The starting design is a helical minibinder of 77 residues, modelled against proline iminopeptidase from Pseudomonadota.

Target sequence: MADRDPLTFGIAQRHLDALRQVFARHATIDQVLIFGSRARGTARPGSDIDLAVVAPQMTDAEFSTLWNEIDALPILFKIDLLHWDRITNPALKDNALRDGRPLGSPAPLQTKTTEHS

Starting binder sequence: SRRRLYRKRIERMSLYVEEVRQLARETGDPEYRRYLAEAEKFAEEFKRAAASLSPESIAKAEEAFRDFAEVIMKAIM

The predicted pose of the binder on its target:
């Protein structure tokens, strides 16, 4: 019975690291939330990865760049990336608020300042 | 489009199959040889079903994708 601990949101650590490296290149990001079935713990094999980027200063052009960088990652699962500050659907925003969990925990709240460690 | 999505899935499936192949080679663990065989099987089933976009073919492709993802989760994750 030497099974490994459950993966964070069903995402392998190397994929979480790849996502965090992409996000770290965008200083306008305040926080990234995961929501949906993976945040609720109800994901099945092949479930999408639903992410919301909290970035009030991020322009649409920068978000498009971010989206393309995420889409280029060789991650099997589809990644649905939303710009939190631009969500117009109230039900979608409520779902993300209800279910949303910080991605990349234990990332500190001061990720918007350069960290040397 | 679904055609573009399926092309990306086929490309990414190939990368994961190669990763499992490398794990099987490096570890010598027969369980990884079994995972490799299963991953190759489901990837080929997906590719075959994805050649058409009929509703029946899409259902088969999505089932193969789920089975592939399950194997990859066991093998890599």
């Amino acid at each position: 019975m030497a099974d490994r601990d459950p993966l964070t949101f069903g995402i392998a650590q190397r994929h979480l690291d790849a996502l965090r490296q992409v996000f770290a290149r965008h200083a306008t990001i305040d926080q990234v939330l995961i929501f949906g079935s993976r945040a609720r713990g109800t994901a099945r094999p092949g479930s999408d990865i639903d992410l919301a980027v909290v970035a009030p200063q991020m322009t649409d052009a920068e978000f498009s760049t971010l989206w393309n960088e995420i889409d280029a990652l060789p991650i099997l699962f589809k990644i649905d990336l939303l710009h939190w500050d631009r969500i117009t659907n109230p039900a979608l925003k409520d779902n993300a608020l209800r279910d949303g969990r910080p991605l990349g925990s234990p990332a500190p709240l001061q990720t918007k300042t350069t960290e040397h460690s | 489009s679904r055609r573009r999505l399926y092309r990306k899935r086929i490309e990414r499936m190939s990368l994961y199959v190669e990763e499992v192949r490398q794990l099987a080679r490096e570890t010598g663990d027969p369980e990884y040889r079994r995972y490799l065989a299963e991953a190759e099987k489901f990837a080929e089933e997906f590719k075959r079903a994805a050649a058409s976009l009929s509703p029946e073919s899409i259902a088969k492709a999505e089932e193969a994708f789920r089975d592939f993802a399950e194997v990859i989760m066991k093998a890599i994750m």

The binder sits on the target through its first and third helices. On helix 1, Lys8 and Glu19 form salt bridges with the target's Asp71 and Arg14, Arg12 hydrogen-bonds to the target backbone, and Tyr16 lies against the target's His15, Ile75 and Leu76. From helix 3, Phe65 and Phe68 also reach the target's Leu76, while Ala69 and Glu70 rest on its Pro45. The binder's terminal Met77 meets the target's Leu7, Ala12 and Phe77.

Every structure and outcome here comes from computer prediction, and none from a laboratory measurement. Each candidate carries one replacement in the binder and is compared with the working design, the best so far.

## Threonine at 65

What does Phe65→Thr do in helix 3? It brings a large predicted loss, and Phe65 stays. The ring packs against the target's Gly46 and Leu76, whereas the threonine candidate cannot be placed reliably on the target. A short, polar side chain probably cannot cover the surface that glycine leaves open.

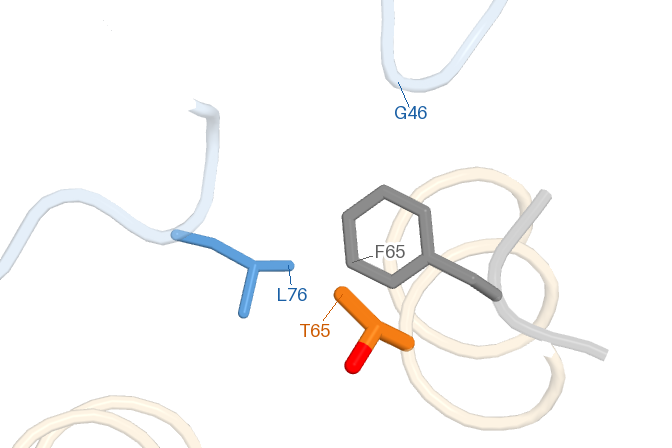
Phe65→Thr beside the target's Gly46 and Leu76, with the old side chain gray, the new one orange and target residues blue. The close-ups each come from a single predicted structure, whose polar contacts are dashed; a bond that most other predictions lack is treated as absent in the text.

## Lysine at 66

How does Arg66→Lys, next along the helix, fare? The candidate comes out behind in the prediction and is set aside. Arg66 only grazes the target's Pro45, yet with lysine the binding arrangement becomes uncertain. The charge is unchanged, and so faint a contact does not explain the loss.

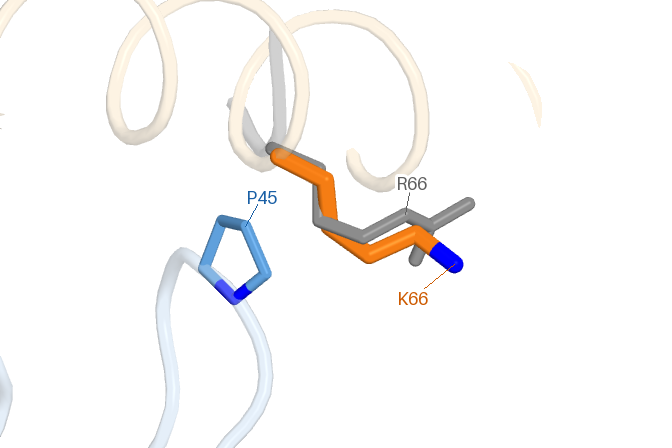
Arg66→Lys near the target's Pro45.

## Phenylalanine at 5

What follows from Leu5→Phe, near the start of helix 1? A predicted gain follows, and Phe5 enters the working design. Leucine has no consistent contact with the target, but phenylalanine packs against its Lys78. The broad ring plausibly reaches the hydrocarbon stem of that lysine, which offers a nonpolar surface despite its charged tip.

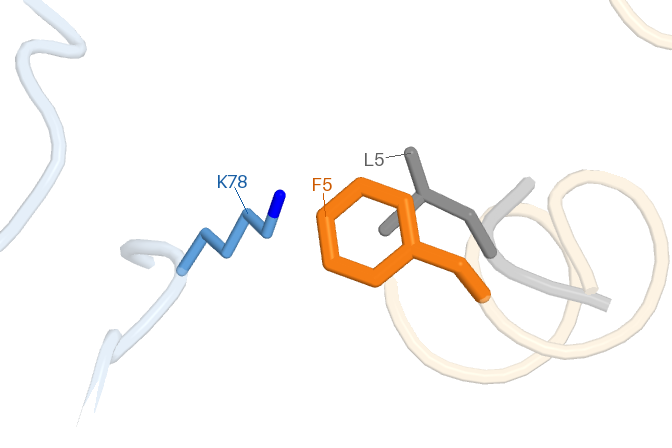
Leu5→Phe with the target's Lys78.

## Lysine at 12

What is the effect of Arg12→Lys in helix 1? It is expected to reduce affinity, so arginine remains. Arg12 hydrogen-bonds to the backbone of the target's Asp71, Leu73 and Ile75 and leans on Pro74. Lysine preserves these contacts except the bond to Asp71. Arginine's wide, forked end seems better able to span this stretch of backbone carbonyls than lysine's compact amino group.

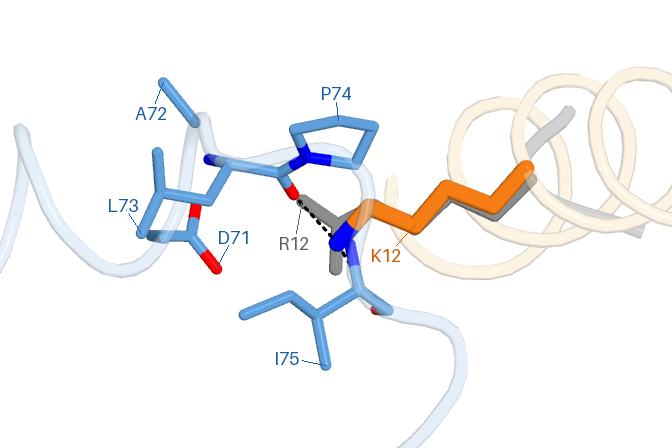
Arg12→Lys along the target's Asp71, Ala72, Leu73, Pro74 and Ile75.

## Phenylalanine at 16

How does the complex respond to Tyr16→Phe in helix 1? The replacement is predicted to stabilize it and is carried forward. Tyrosine hydrogen-bonds to the target's His15 and the backbone of Leu76. Phenylalanine gives up those bonds but still packs against both residues.

Elsewhere, the binder's Arg66 settles against the target's Arg44, the binder's Met77 trades the target's Phe77 for His15, and the binder's Arg12 eases off Pro74. The ring seems to matter more than the hydroxyl, whose bonds may not repay the cost of taking it out of water.

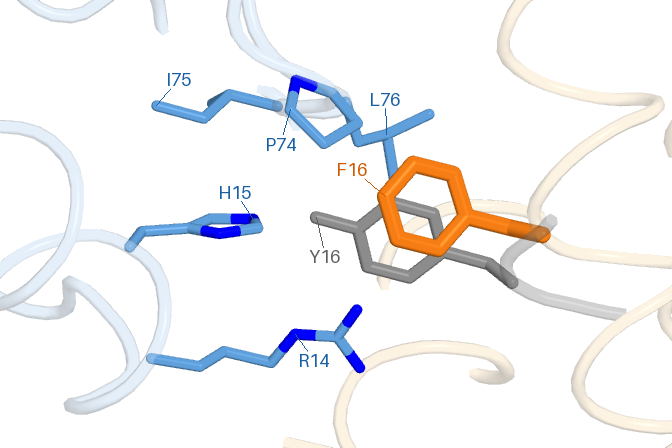
Tyr16→Phe among the target's Arg14, His15, Pro74, Ile75 and Leu76.

## Valine at 16

And what of Phe16→Val at the same position? This candidate is far inferior by the score, and the ring is retained. Valine holds no steady contact where phenylalanine lies on the target's His15 and Leu76. The binder's Arg66 and Met77 also come away from the target's Arg44 and His15, respectively. Being nonpolar is apparently not enough without the reach of a ring.

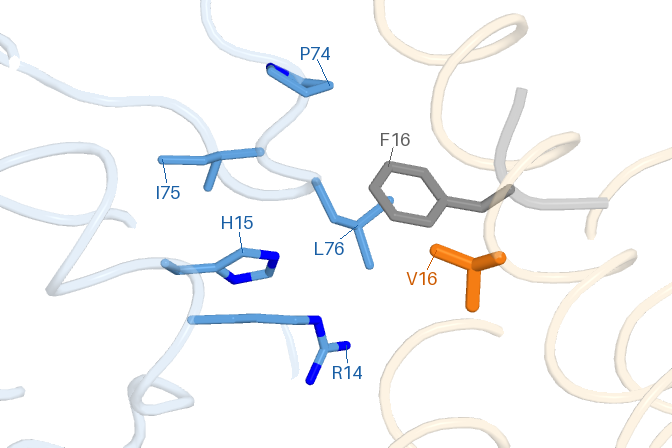
Phe16→Val with the target's Arg14, His15, Pro74, Ile75 and Leu76.

## Glutamate at 77

What happens with Met77→Glu at the binder's tail? The result is a predicted loss, leaving methionine in place. Met77 rests on the target's Ala12 and His15, while glutamate merely brushes Ala2 and Ala12. The binder's Met73 picks up contact with Ala12, but its Ala69 leaves the target's Pro45. A charged group likely prefers water to the surface that methionine covers.

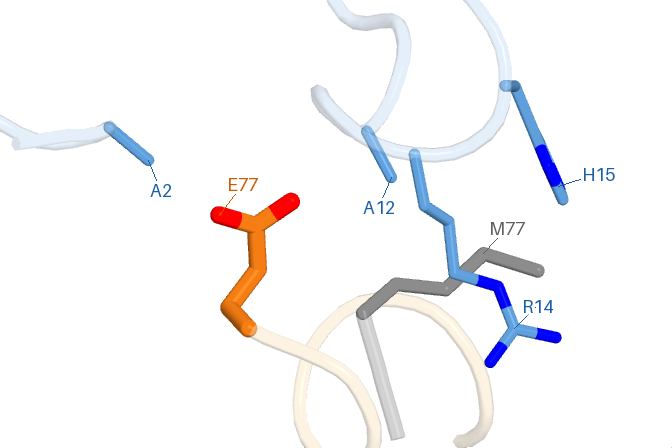
Met77→Glu near the target's Ala2, Ala12, Arg14 and His15.

## Proline at 66

Where does Arg66→Pro leave the design? It falls far behind in the prediction and is dropped. At this stage Arg66 lies against the target's Arg44, despite their like charges, and with proline no dependable complex emerges. Proline lacks the backbone hydrogen that a helix needs, so distortion of helix 3 is a likely cause.

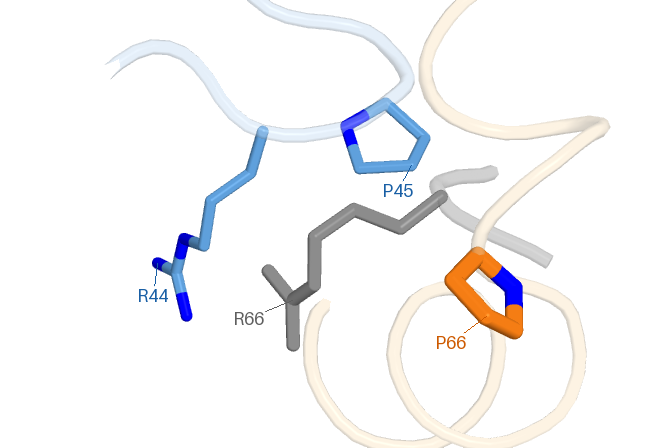
Arg66→Pro, laid onto the earlier design's pose, by the target's Arg44 and Pro45.

## Lysine at 16

What comes of Phe16→Lys? It is predicted to destabilize the complex severely, and Phe16 stays. Phenylalanine's packing on the target's His15 and Leu76 gives way to an uncertain placement of the whole binder. Lysine has length, but it lacks a flat face and probably brings charge into a spot better suited to a nonpolar ring.

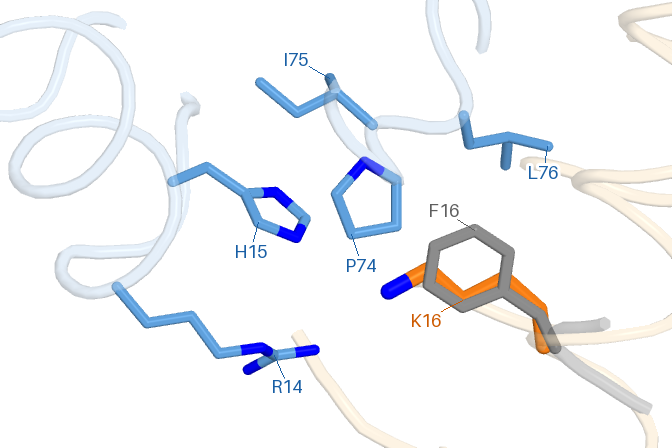
Phe16→Lys amid the target's Arg14, His15, Pro74, Ile75 and Leu76.

## Methionine at 65

How does Phe65→Met compare with the working design? It is expected to reduce affinity sharply and is not kept. The ring covers the target's Gly46 and Leu76, and with methionine the prediction finds no convincing fit. Since polar threonine and nonpolar methionine both lose heavily, the site appears to favor a broad, rigid side chain.

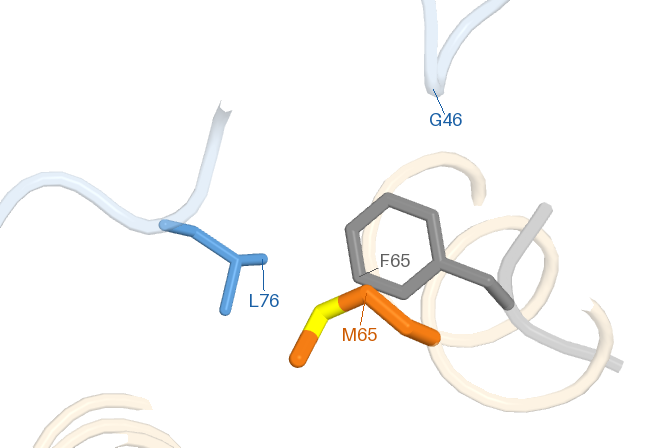
Phe65→Met beside the target's Gly46 and Leu76.

## Glutamine at 77

What difference does Met77→Gln make? The candidate is inferior by the score, so methionine continues. Glutamine maintains the packing on the target's Ala12 but not on His15. It is uncharged, so the earlier loss with glutamate may reflect more than charge: both results suggest a preference for methionine's flexible, nonpolar chain.

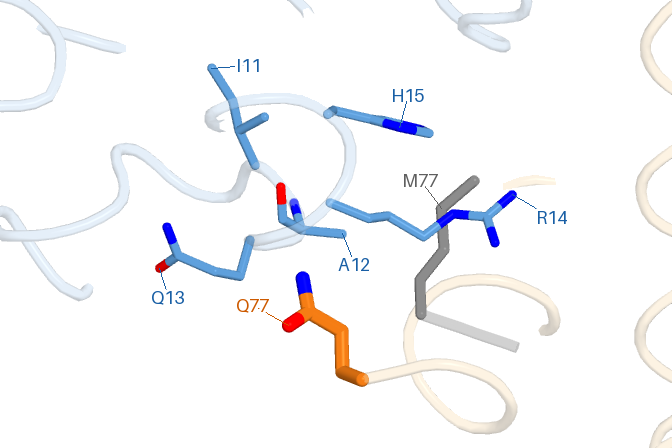
Met77→Gln along the target's Ile11, Ala12, Gln13, Arg14 and His15.

## Leucine at 72

What does Ile72→Leu bring to helix 3? It brings a predicted loss, and isoleucine is retained. Ile72 sits against the target's Leu76, which leucine hardly reaches. The binder's Arg66 also loses its packing on the target's Arg44, as does the binder's Met77 on His15. These two side chains are the same size, so the position of the branch probably decides the fit.

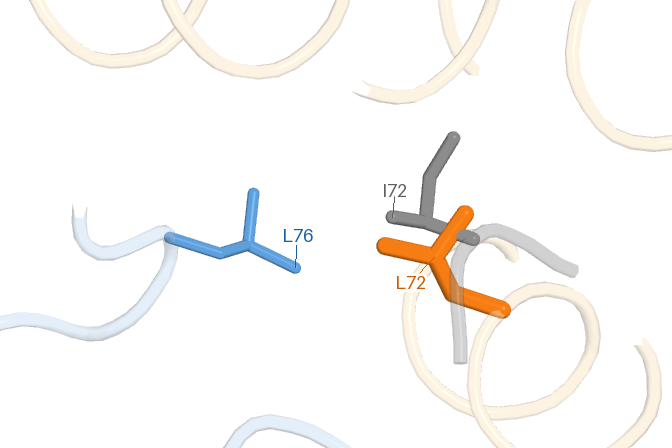
Ile72→Leu next to the target's Leu76.

## Leucine at 68

How does Phe68→Leu, one turn earlier in helix 3, turn out? It comes out ahead in the prediction, and Leu68 joins the working design. Phenylalanine packs on the target's Leu76, whereas leucine has no lasting contact with the target. Meanwhile, the binder's Arg12 regains the target's Pro74, and the binder's Met77 reaches the target's Arg14. The benefit seems indirect, with a smaller side chain perhaps letting other parts of the binder settle more closely.

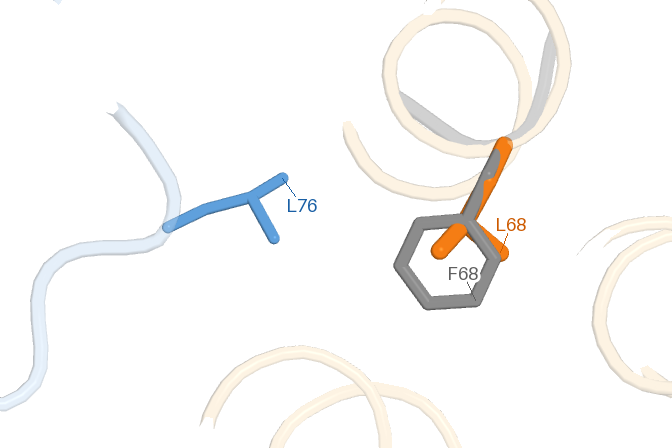
Phe68→Leu with the target's Leu76.

## Alanine at 76

What is the outcome of the binder's Ile76→Ala, just before its tail? A large predicted loss rules it out. Isoleucine only skims the target's Arg14, yet the alanine candidate has no well-defined position on the target. That light touch cannot account for the result, though isoleucine's bulk may support the binder's own helix packing.

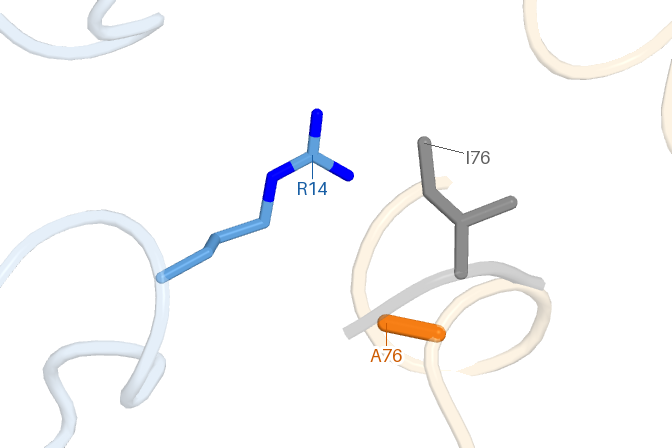
Ile76→Ala, laid onto the earlier design's pose, near the target's Arg14.

## Arginine at 13

What does Met13→Arg do in helix 1? It is predicted to destabilize the complex greatly, and Met13 remains. Methionine makes only glancing contact with the target's Leu76, and with arginine the model cannot settle on a binding arrangement. The old contact explains little, but a bulky charged group may be hard to accommodate beside this nonpolar part of the interface.

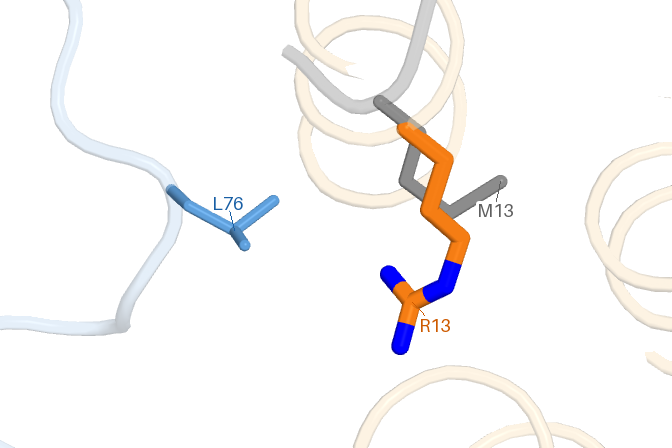
Met13→Arg, laid onto the earlier design's pose, beside the target's Leu76.

## Methionine at 5

How does Phe5→Met fare? The candidate is markedly inferior by the score, so Phe5 stays. Both side chains pack against the target's Lys78, and the contacts alone do not explain the gap. Phenylalanine does better here than either leucine or methionine, which suggests that the aromatic face matters, possibly through attraction to lysine's positive charge.

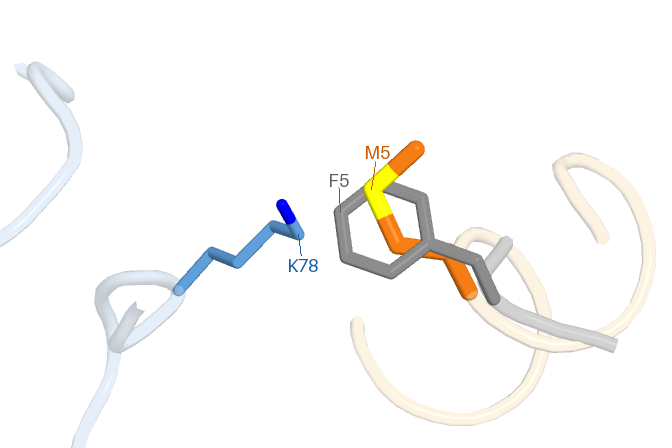
Phe5→Met against the target's Lys78.

## Glutamine at 9

What results from Arg9→Gln in helix 1? It is expected to reduce affinity greatly and is discarded. Arg9 lies at the fringe of the target's Asp48 and Lys78, while the glutamine candidate yields no trustworthy complex. Losing a positive charge near Asp48 could contribute, but these marginal contacts leave the cause open.

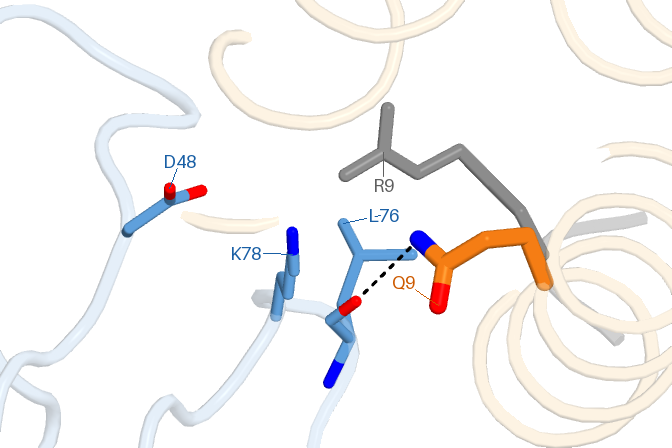
Arg9→Gln near the target's Asp48, Leu76 and Lys78.

## Serine at 66

What about Arg66→Ser in helix 3? The prediction is essentially unchanged, and the working design keeps arginine. Arg66 now just brushes the target's Pro45, and serine is similarly light on Arg44, Pro45 and Gly46. The binder's Met73 also gains contact with Pro45. Neither length nor positive charge therefore seems required at this position, which leaves the loss with lysine unexplained.

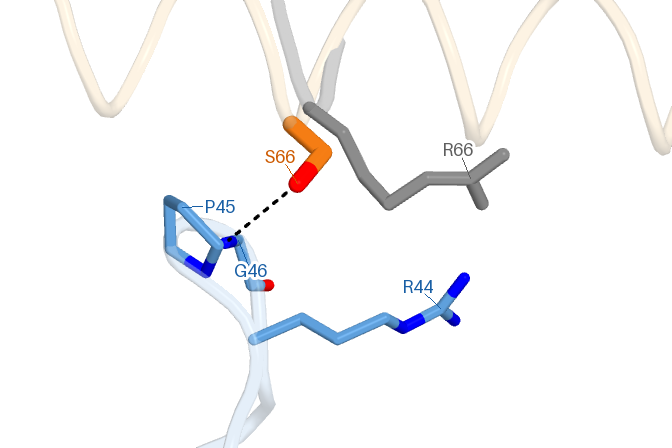
Arg66→Ser by the target's Arg44, Pro45 and Gly46.

## Valine at 72

What does Ile72→Val change? It comes out far behind in the prediction, and isoleucine stays. Ile72 packs against the target's Leu76, but with valine the binder's placement is no longer secure. Valine shares isoleucine's branch point and is a carbon shorter. Taken with the leucine result, this suggests that both reach and shape matter.

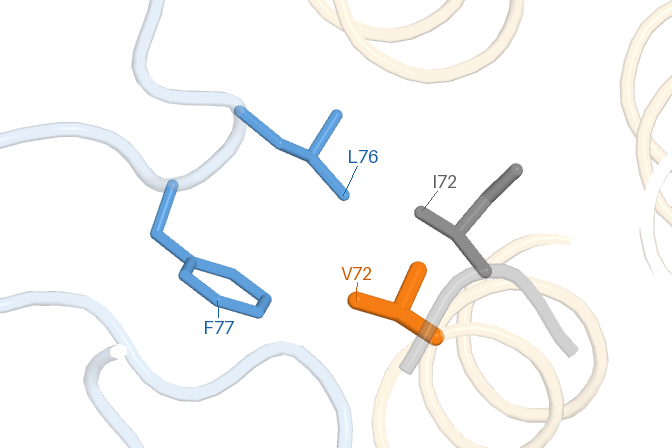
Ile72→Val near the target's Leu76 and Phe77.

## The resulting design

Which design is best overall? It is the one carrying Leu5→Phe, Tyr16→Phe and Phe68→Leu. It comes out far ahead of the starting design in the prediction, and its interface is modelled with confidence.

Final binder sequence: SRRRFYRKRIERMSLFVEEVRQLARETGDPEYRRYLAEAEKFAEEFKRAAASLSPESIAKAEEAFRDLAEVIMKAIM

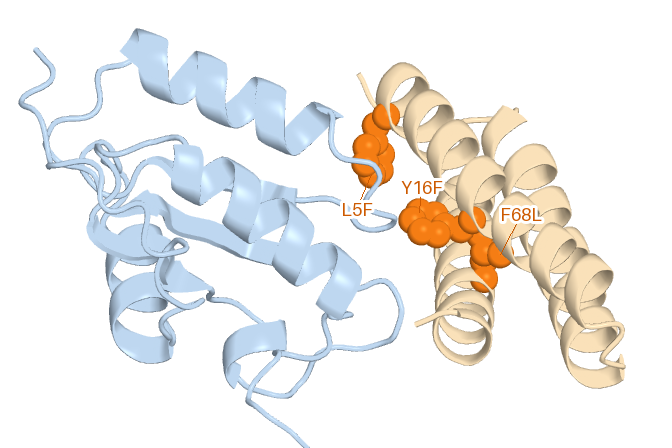
The whole final complex, with the target pale blue, the binder pale orange and the side chains that differ from the start as orange spheres.

## What the target wants

What do the predictions favor against this target? Above all, they favor closely fitted nonpolar packing around the target's Leu76. The binder supplies this with Phe16, which also covers His15, Pro74 and Ile75, with Phe65, which extends over Gly46, and with Ile72. Positions 16 and 65 do best with phenylalanine, and position 72 with isoleucine's particular shape. At position 68, leucine is preferred even though it gives up direct contact.

Around that center, the predictions favor an aromatic ring at position 5 against the target's Lys78, arginine at 12 to bond with the backbone of Asp71 and Leu73, and methionine at 77 against Ala12, Arg14 and His15. The binder's Lys8 and Glu19 keep their salt bridges with the target's Asp71 and Arg14, its Ala69 and Glu70 rest on Pro45, and its Met73 meets Phe77, although no candidate tests these positions.

The predictions argue against smaller or flexible substitutes for the rings at 5, 16 and 65, a polar residue at 77, and proline or lysine at 66, where serine is tolerated. They also favor keeping the binder's Arg9, Met13 and Ile76: each scarcely touches the target, yet the replacement tried at each gives a large predicted loss.